# Tuning an antibody against a Crinkler effector domain

The target is a Crinkler effector protein N-terminal domain-containing protein from Glomeromycetes fungi, and the binder is an antibody Fv.

Target sequence: MLGCIILGEENAFPVDFDTNKTIGHLKGAIKEQAGLVEPAHKLILWRVNIPENEKYEIHEGINIKEMFRGEKLVSDLKTIGQVFKIPPPSEHIHIIVELPATTVLMNRNINILSTI

Starting antibody: VH: DVQLQESGPSLVKPSQTLSLTCSVTGDSITSGIYSWIRKFPGNRLEYMGYVNVKGEVRYNPSLKSRISITRDTSKNQYYLDLNSVTTEDTATYYCANYPKGYWGQGTLVTVSA VL: DIVLTQSPATLSVTPGNSVSLSCRASQSVYERLHWYQQKSHESPRLLIKFADERASGIPSRFSGSGSGTDFTLSINSVETEDFGMYFCQQVYSSPKTFGGGTKLEIK

Folding the sequences together gives this model.
Amino acid sequence: MLGCIILGEENAFPVDFDTNKTIGHLKGAIKEQAGLVEPAHKLILWRVNIPENEKYEIHEGINIKEMFRGEKLVSDLKTIGQVFKIPPPSEHIHIIVELPATTVLMNRNINILSTI
Amino acid sequence: DVQLQESGPSLVKPSQTLSLTCSVTGDSITSGIYSWIRKFPGNRLEYMGYVNVKGEVRYNPSLKSRISITRDTSKNQYYLDLNSVTTEDTATYYCANYPKGYWGQGTLVTVSA
Amino acid sequence: DIVLTQSPATLSVTPGNSVSLSCRASQSVYERLHWYQQKSHESPRLLIKFADERASGIPSRFSGSGSGTDFTLSINSVETEDFGMYFCQQVYSSPKTFGGGTKLEIK
Repeated sequence: MLGCIILGEENAFPVDFDTNKTIGHLKGAIKEQAGLVEPAHKLILWRVNIPENEKYEIHEGINIKEMFRGEKLVSDLKTIGQVFKIPPPSEHIHIIVELPATTVLMNRNINILSTI
Repeated sequence: DVQLQESGPSLVKPSQTLSLTCSVTGDSITSGIYSWIRKFPGNRLEYMGYVNVKGEVRYNPSLKSRISITRDTSKNQYYLDLNSVTTEDTATYYCANYPKGYWGQGTLVTVSA
Repeated sequence: DIVLTQSPATLSVTPGNSVSLSCRASQSVYERLHWYQQKSHESPRLLIKFADERASGIPSRFSGSGSGTDFTLSINSVETEDFGMYFCQQVYSSPKTFGGGTKLEIK
């Protein structure tokens, strides 16, 4: 399993994987597991290796590359086995999911309007 | 071009509270992790704790009952309070940010009767 | 707490020669290890991030290697401004502990 967290959320969640499937398939599985409305191919994935008990360092606005040596996954066509060490370390966050900037702005505007 | 500067008393009596201020310029203290680190005589470094982007704190368990880290985002400052000090708390105290890795100049605090 | 053991405690070198400094972790910290330089009466300076990545502005004579529990800082052709203390820090698990340091001094 790969440990995933959506940037700005507090809880990690597991996603099952097949090493022969692509990063694009992984994005689809993440969208389904997390119930995201965003199109799967627009999800931005960062490969990381963070112990789960250190997840409180993960916040919106951080530099994922500087903070965690994160690597943005730019090819949806690479296989999961090409990208991740198998087996991945247990009790770790392996993926930070970044939502597209347009979605973040829309969610912020909806929250502002709903407070009236 | 981030700069950090520690300020506070250089001499504290045993059993009192050591209180330090870190003033930050060139970046917002809400944009990263800001920490306190001290260096004892003999060059031993100890990570004391930090405040994150949301204002949440994490402390070294060895100090948990005595340490408090707080911040004032309007002044772009964060603070260290260390209660019930002894002569073993004599050290140079640094503020630092992470991940950028900038440190203040350090301030020597001596705990002596 | 993760213990970092640095060796040797003191390393004497003639300028122009190369040296290696060791840091060993009590458990795997993966690549999450940084190296700092601290000269007398100065703040620590970040040299190497994540075991092998030079920080901005650090000369290429500094390099890092290792993963897991065994890490090395290498300085090729030591210059006179390189003398001082060198510390490793693990950034894998809180508290983010430091090693005891290696003093690099002129032979």

H: and L: mark the antibody's heavy and light chains, target residues have no prefix, and numbering is sequential along each chain. Every structure and binding outcome here is computed rather than measured.

The site spans helices and loops. At the start, acidic E54 and E57 form salt bridges with L:K96, while L:S94 hydrogen-bonds to E54. Hydrophobic M67 and F68 meet H:Y98 and L:F50 respectively, and R69 pairs with L:D52. This design is our first lead.

## Candidate 1

In the H:K54M and L:F50G variant, predicted recognition of the target is much poorer. In the current lead, H:K54 rests against H59, and L:F50 contacts E66, F68 and R69. Glycine removes that aromatic surface, a plausible cost, but the variant cannot be placed reliably enough to tell.

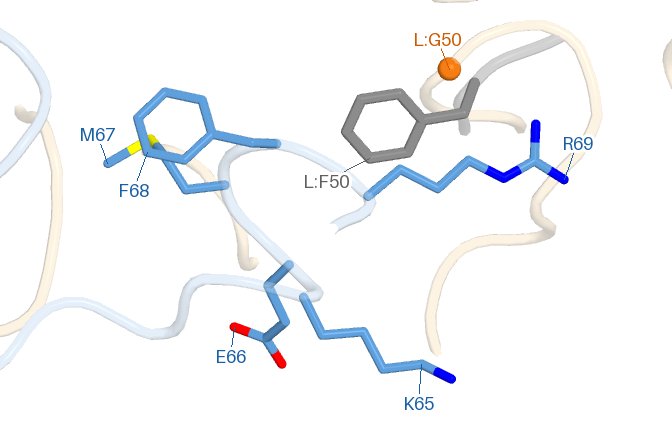
L:F50G, overlaid on the earlier pose near E66, F68 and R69, with the old side chain gray, the new one orange and target residues blue. These views use one predicted model apiece and draw its polar contacts as dashes; the text counts only contacts that most of the models share.

## Candidate 2

Carrying H:V57T and L:R32K, the modelled complex appears more stable than the current lead. Lysine keeps arginine's hydrogen bond to the F68 backbone but stops packing against that residue, and neither side chain at H:57 has a lasting contact. The contacts do not explain the gain. Both mutations carry forward.

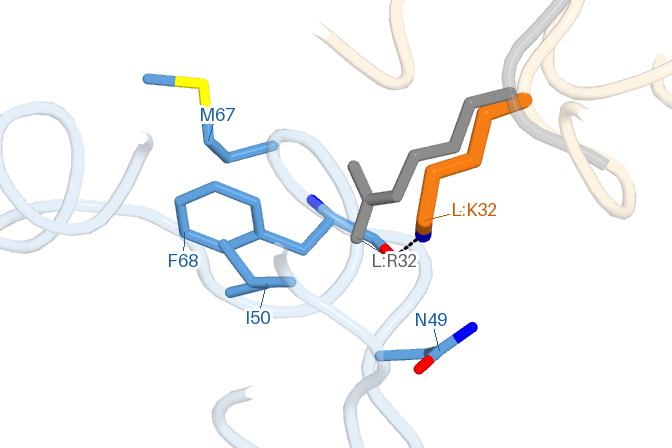
L:R32K beside N49, M67 and F68.

## Candidate 3

With H:V53P, H:R58K and L:S93R, the binder is predicted to be tighter than the current lead. Where H:R58 no longer has a steady partner, lysine hydrogen-bonds to the N53 backbone and forms a salt bridge with E54. L:R93 reaches P51, whereas serine only grazes E54, and H:P53 stays against H59. Better charge pairing and added packing may both help, and all three mutations carry forward.

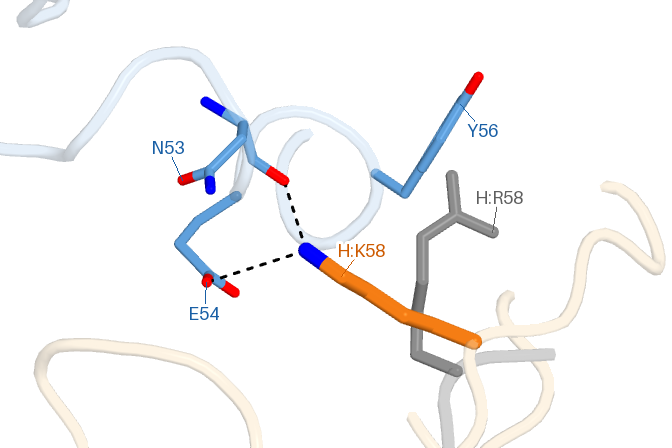
H:R58K beside N53, E54 and Y56.

## Candidate 4

In the H:Y50V, H:P53V and H:P99S variant, predicted recognition improves. Position H:50 trades contact with E57 for Y56, the restored H:V53 still meets H59, and H:S99 gives up most of proline's packing on E66 and M67.

Elsewhere, H:Y98 gains a hydrogen bond to E57, H:I33 settles against E57 and H:K58 against Y56, while L:K32 releases the F68 backbone. Removing the bulky tyrosine may let its neighbors fit better, though no mutation is tested alone. This becomes the current lead.

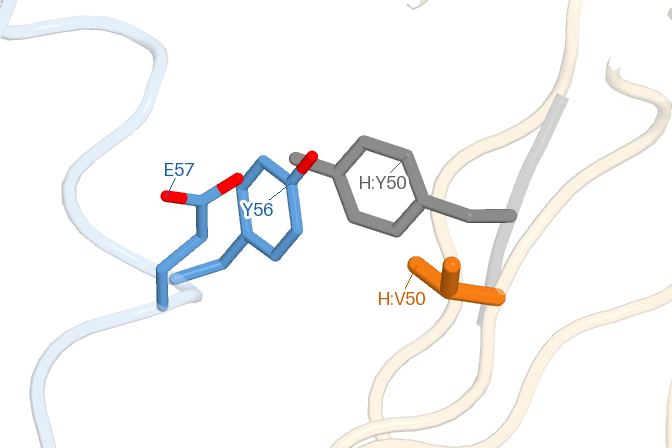
H:Y50V beside Y56 and E57.

## Candidate 5

Carrying H:K100L, L:Y92F and L:S94A, the modelled complex appears much less stable than the current lead. L:F92 still lies against P51 and H92 but cannot hydrogen-bond to the histidine. L:A94 keeps the backbone bond to E54 and loses serine's side-chain bonds to E54 and Y56. Position H:100 has no lasting contact either way, so the missing hydroxyls are the likelier cause.

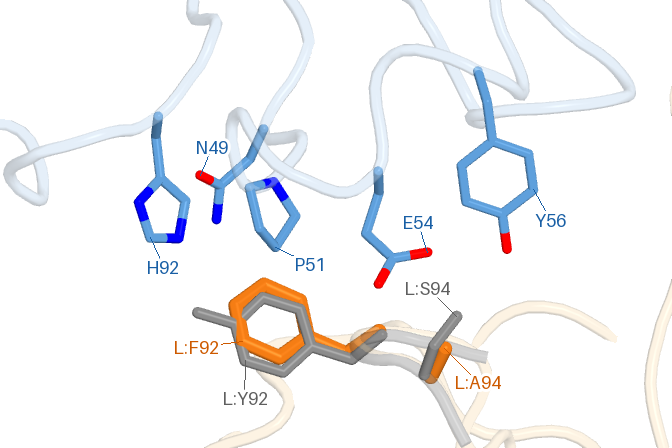
L:Y92F and L:S94A among P51, E54, Y56 and H92.

## Candidate 6

With H:S31N, H:I33L and H:S99P, predicted binding is on par with the current lead, which stays in place. H:N31 loses a faint touch on H59, H:L33 adds M67 to its E57 contact, and proline regains packing on E66 and M67. H:K100 also pairs with E66, but H:Y98 lets go of E57 and bonds to the M67 backbone instead. Gains and losses seem to cancel.

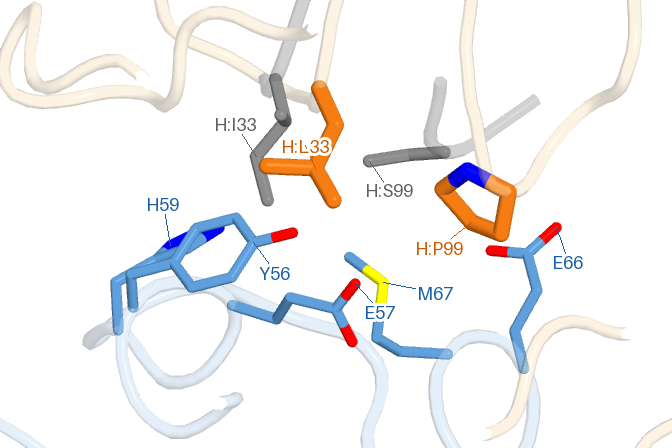
H:I33L and H:S99P near E57, E66 and M67.

## Candidate 7

In the L:K32W and L:R93L variant, predicted recognition is much poorer. In the current lead, L:K32 hydrogen-bonds to the N49 backbone; tryptophan leans on F68 instead. Leucine preserves the P51 contact at L:93. The lost bond may matter, as may removing positive charge near a partly acidic site.

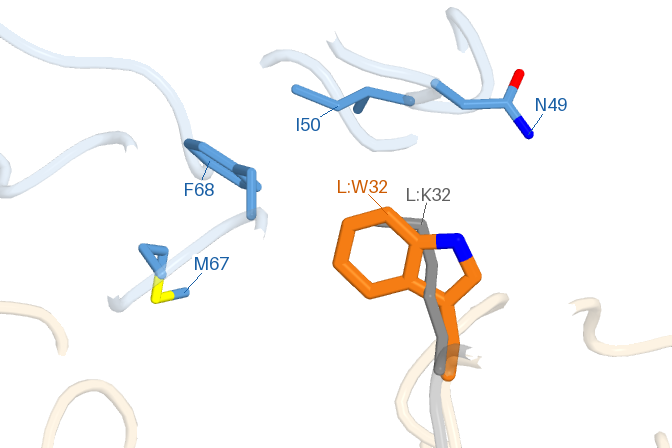
L:K32W beside N49 and F68.

## Candidate 8

Carrying H:Y98L, L:F50V and L:D52G, the computed complex appears far less stable than the current lead. Leucine loses tyrosine's hold on E57 and M67, and glycine erases the salt bridge to R69. L:V50 packs against E66, M67 and R69 but lacks the F68 contact and the backbone bond to R69. Any of these losses could contribute.

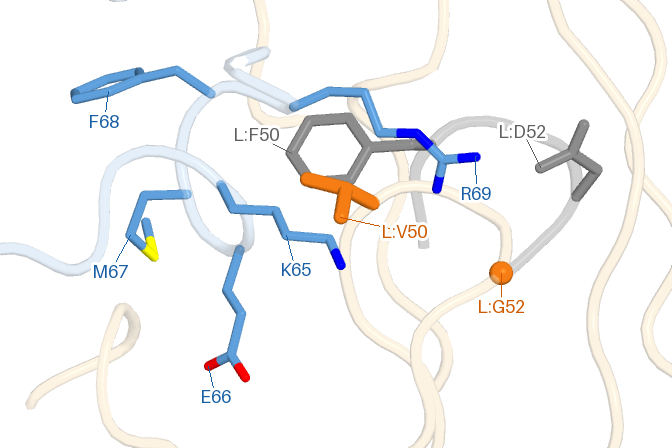
L:F50V and L:D52G facing E66, M67, F68 and R69.

## Candidate 9

With H:N52T, L:E31S and L:S94Q, the binder is expected to be looser than the current lead. Threonine replaces a hydrogen bond to the Y56 backbone with packing, and L:S31 loses glancing contacts with F68 and R69. L:Q94 retains the backbone bond to E54 and a bond to Y56, but its side chain merely rests on E54. H:K58 also loses N53 and E54, suggesting a disturbed polar network.

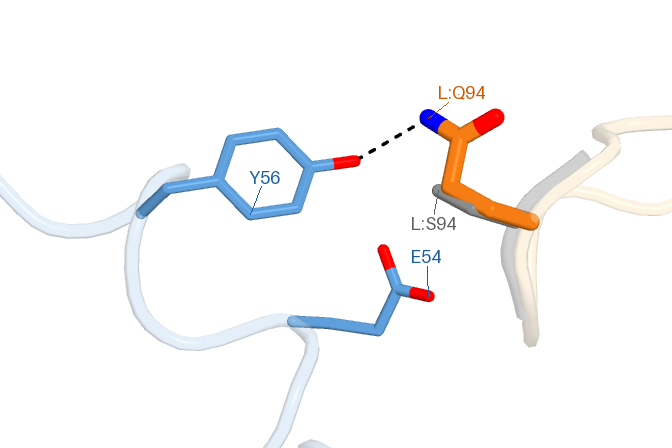
L:S94Q beside E54 and Y56.

## Candidate 10

In the L:E31Y, L:K49R and L:S94I variant, predicted recognition is much poorer. In the current lead, L:E31 only brushes F68 and R69, and the framework residue L:K49 grazes E66. Isoleucine cannot supply serine's hydroxyl bonds to E54 and Y56, but this explanation is tentative because the variant has no dependable binding geometry.

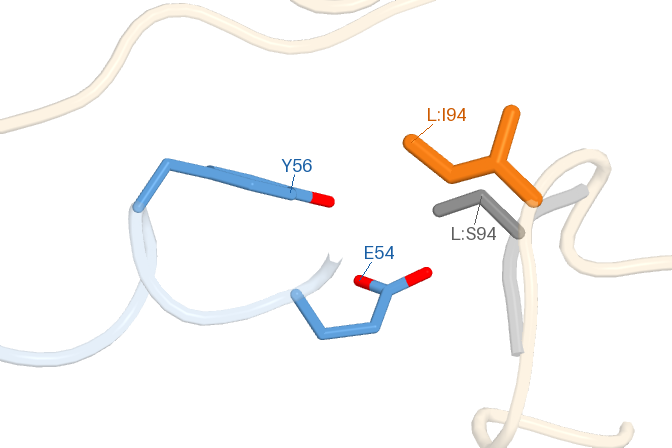
L:S94I beside E54 and Y56.

## Candidate 11

Carrying L:Y30V, L:R93T and L:S94H, the modelled complex appears less stable than the current lead. Position L:30 is marginal before and after. L:T93 loses the packing on P51 and only skims N53 and E54, while L:H94 keeps just the backbone bond to E54. Histidine is polar, but probably too large to bond where serine does.

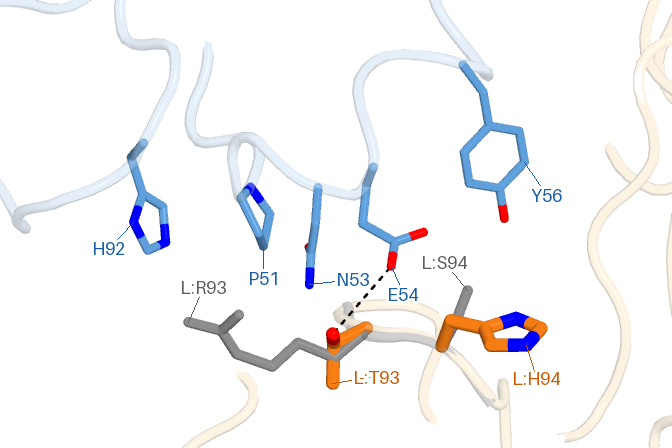
L:R93T and L:S94H near P51, N53, E54 and Y56.

## Candidate 12

With H:Y98K, L:E31Q and L:K32F, predicted binding is far looser than in the current lead. H:K98 swaps tyrosine's hydrogen bond and packing on E57 for a salt bridge, and still touches M67. L:Q31 rests on R69, while L:F32 contacts N49 without bonding to its backbone. The new charge pair apparently cannot make up for what is lost.

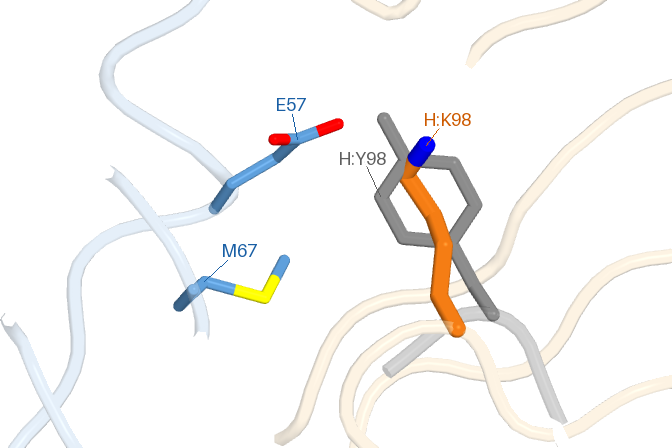
H:Y98K beside E57 and M67.

## Candidate 13

In the H:K58N and L:S94Y variant, predicted recognition is poorer. Shorter, neutral asparagine keeps the Y56 contact but loses lysine's links to N53 and E54. L:Y94 retains only the backbone bond to E54, presumably because its hydroxyl sits too far out to replace serine's.

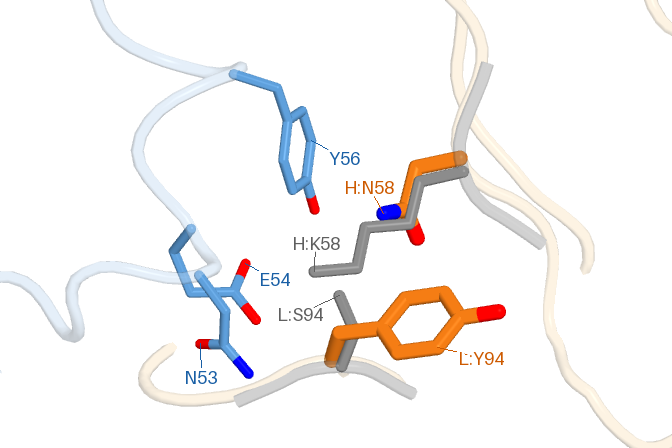
H:K58N and L:S94Y around N53, E54 and Y56.

## Candidate 14

Carrying H:V50H, H:K58R and L:R93M, the computed complex appears much less stable than the current lead. Histidine exchanges Y56 packing for a hydrogen bond to E57. Arginine keeps E54 and Y56 but misses the N53 backbone, and methionine touches E54 as well as P51. The antibody also shifts, and H:N52 loses its bond to Y56, so the new contacts may come at the expense of overall fit.

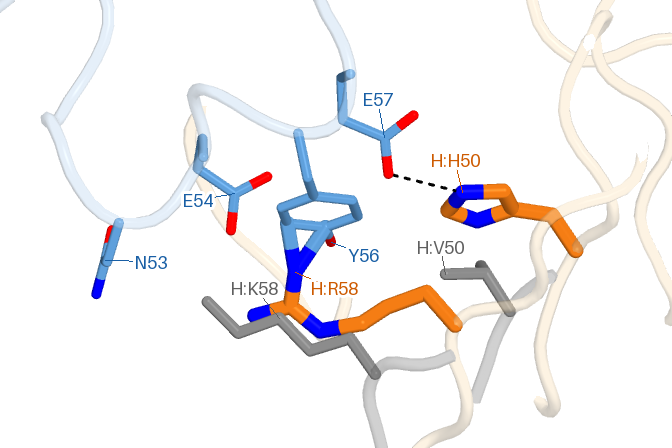
H:K58R and H:V50H near N53, E54, Y56 and E57.

## Candidate 15

With H:I33L, H:Y34W and H:V53P, expected binding is about level with the current lead, which is retained. Leucine again adds M67, position H:34 makes no lasting contact, and proline meets H59 as valine does. The extra packing may be offset by loss of the salt bridge between H:K58 and E54.

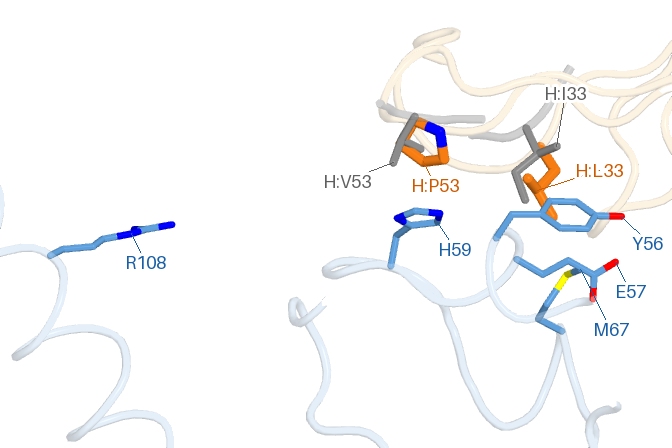
H:I33L and H:V53P near E57, H59 and M67.

## Candidate 16

In the H:T30E, H:V53I and L:K96L variant, predicted recognition is much poorer. Position H:30 remains without a steady partner, and H:I53 preserves the H59 contact. Leucine at L:96 abolishes the salt bridges to E54 and E57, making it the likeliest cause.

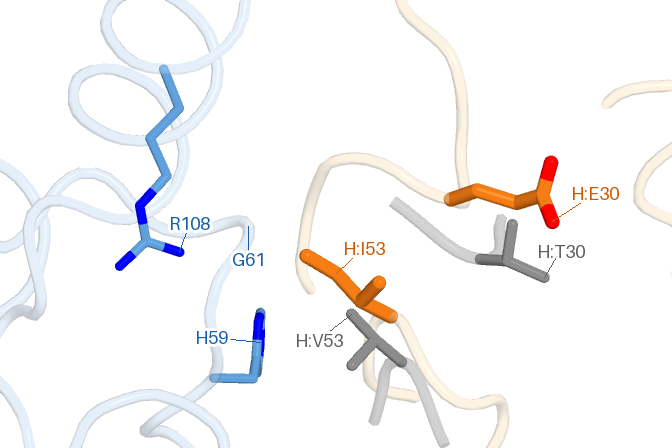
H:V53I and H:T30E with H59, G61 and R108.

## What this target wants

The best design is candidate 4, predicted to bind far better than the start. It carries H:Y50V, H:V57T, H:R58K, H:P99S, L:R32K and L:S93R.

Final antibody: VH: DVQLQESGPSLVKPSQTLSLTCSVTGDSITSGIYSWIRKFPGNRLEYMGVVNVKGETKYNPSLKSRISITRDTSKNQYYLDLNSVTTEDTATYYCANYSKGYWGQGTLVTVSA VL: DIVLTQSPATLSVTPGNSVSLSCRASQSVYEKLHWYQQKSHESPRLLIKFADERASGIPSRFSGSGSGTDFTLSINSVETEDFGMYFCQQVYRSPKTFGGGTKLEIK

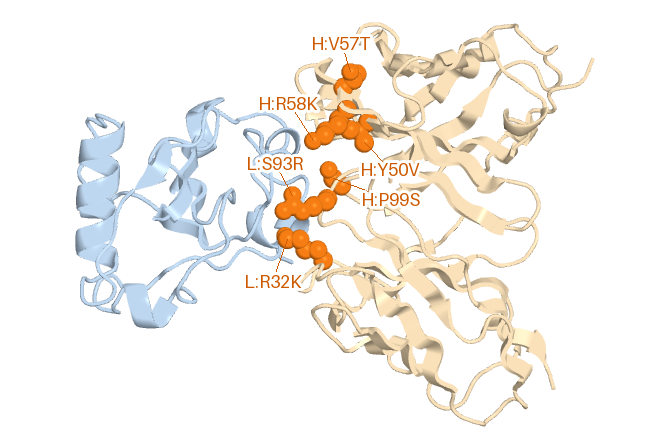
The final complex, with the target pale blue, the binder pale orange and side chains that differ from the start as orange spheres.

The predictions favor positive charge and well-placed hydrogen bonds around E54, Y56 and E57: lysines at L:96 and H:58, serine at L:94, asparagine at H:52 and tyrosine at H:98, with a compact valine at H:50. Around that core, they favor aromatic L:F50 against M67 and F68, acidic L:D52 opposite R69, L:Y92 bonding to H92, L:R93 against P51, and L:K32 donating a hydrogen bond to the target backbone.

Modest hydrophobic swaps at H:33 and H:53 appear tolerated. Predicted binding falls in every candidate that replaces L:S94, puts an aromatic ring at L:32, removes the ring at L:50 or H:98, or neutralizes a salt-bridging side chain. Because mutations always arrive in groups, these preferences are inferences from recurring patterns, not isolated effects.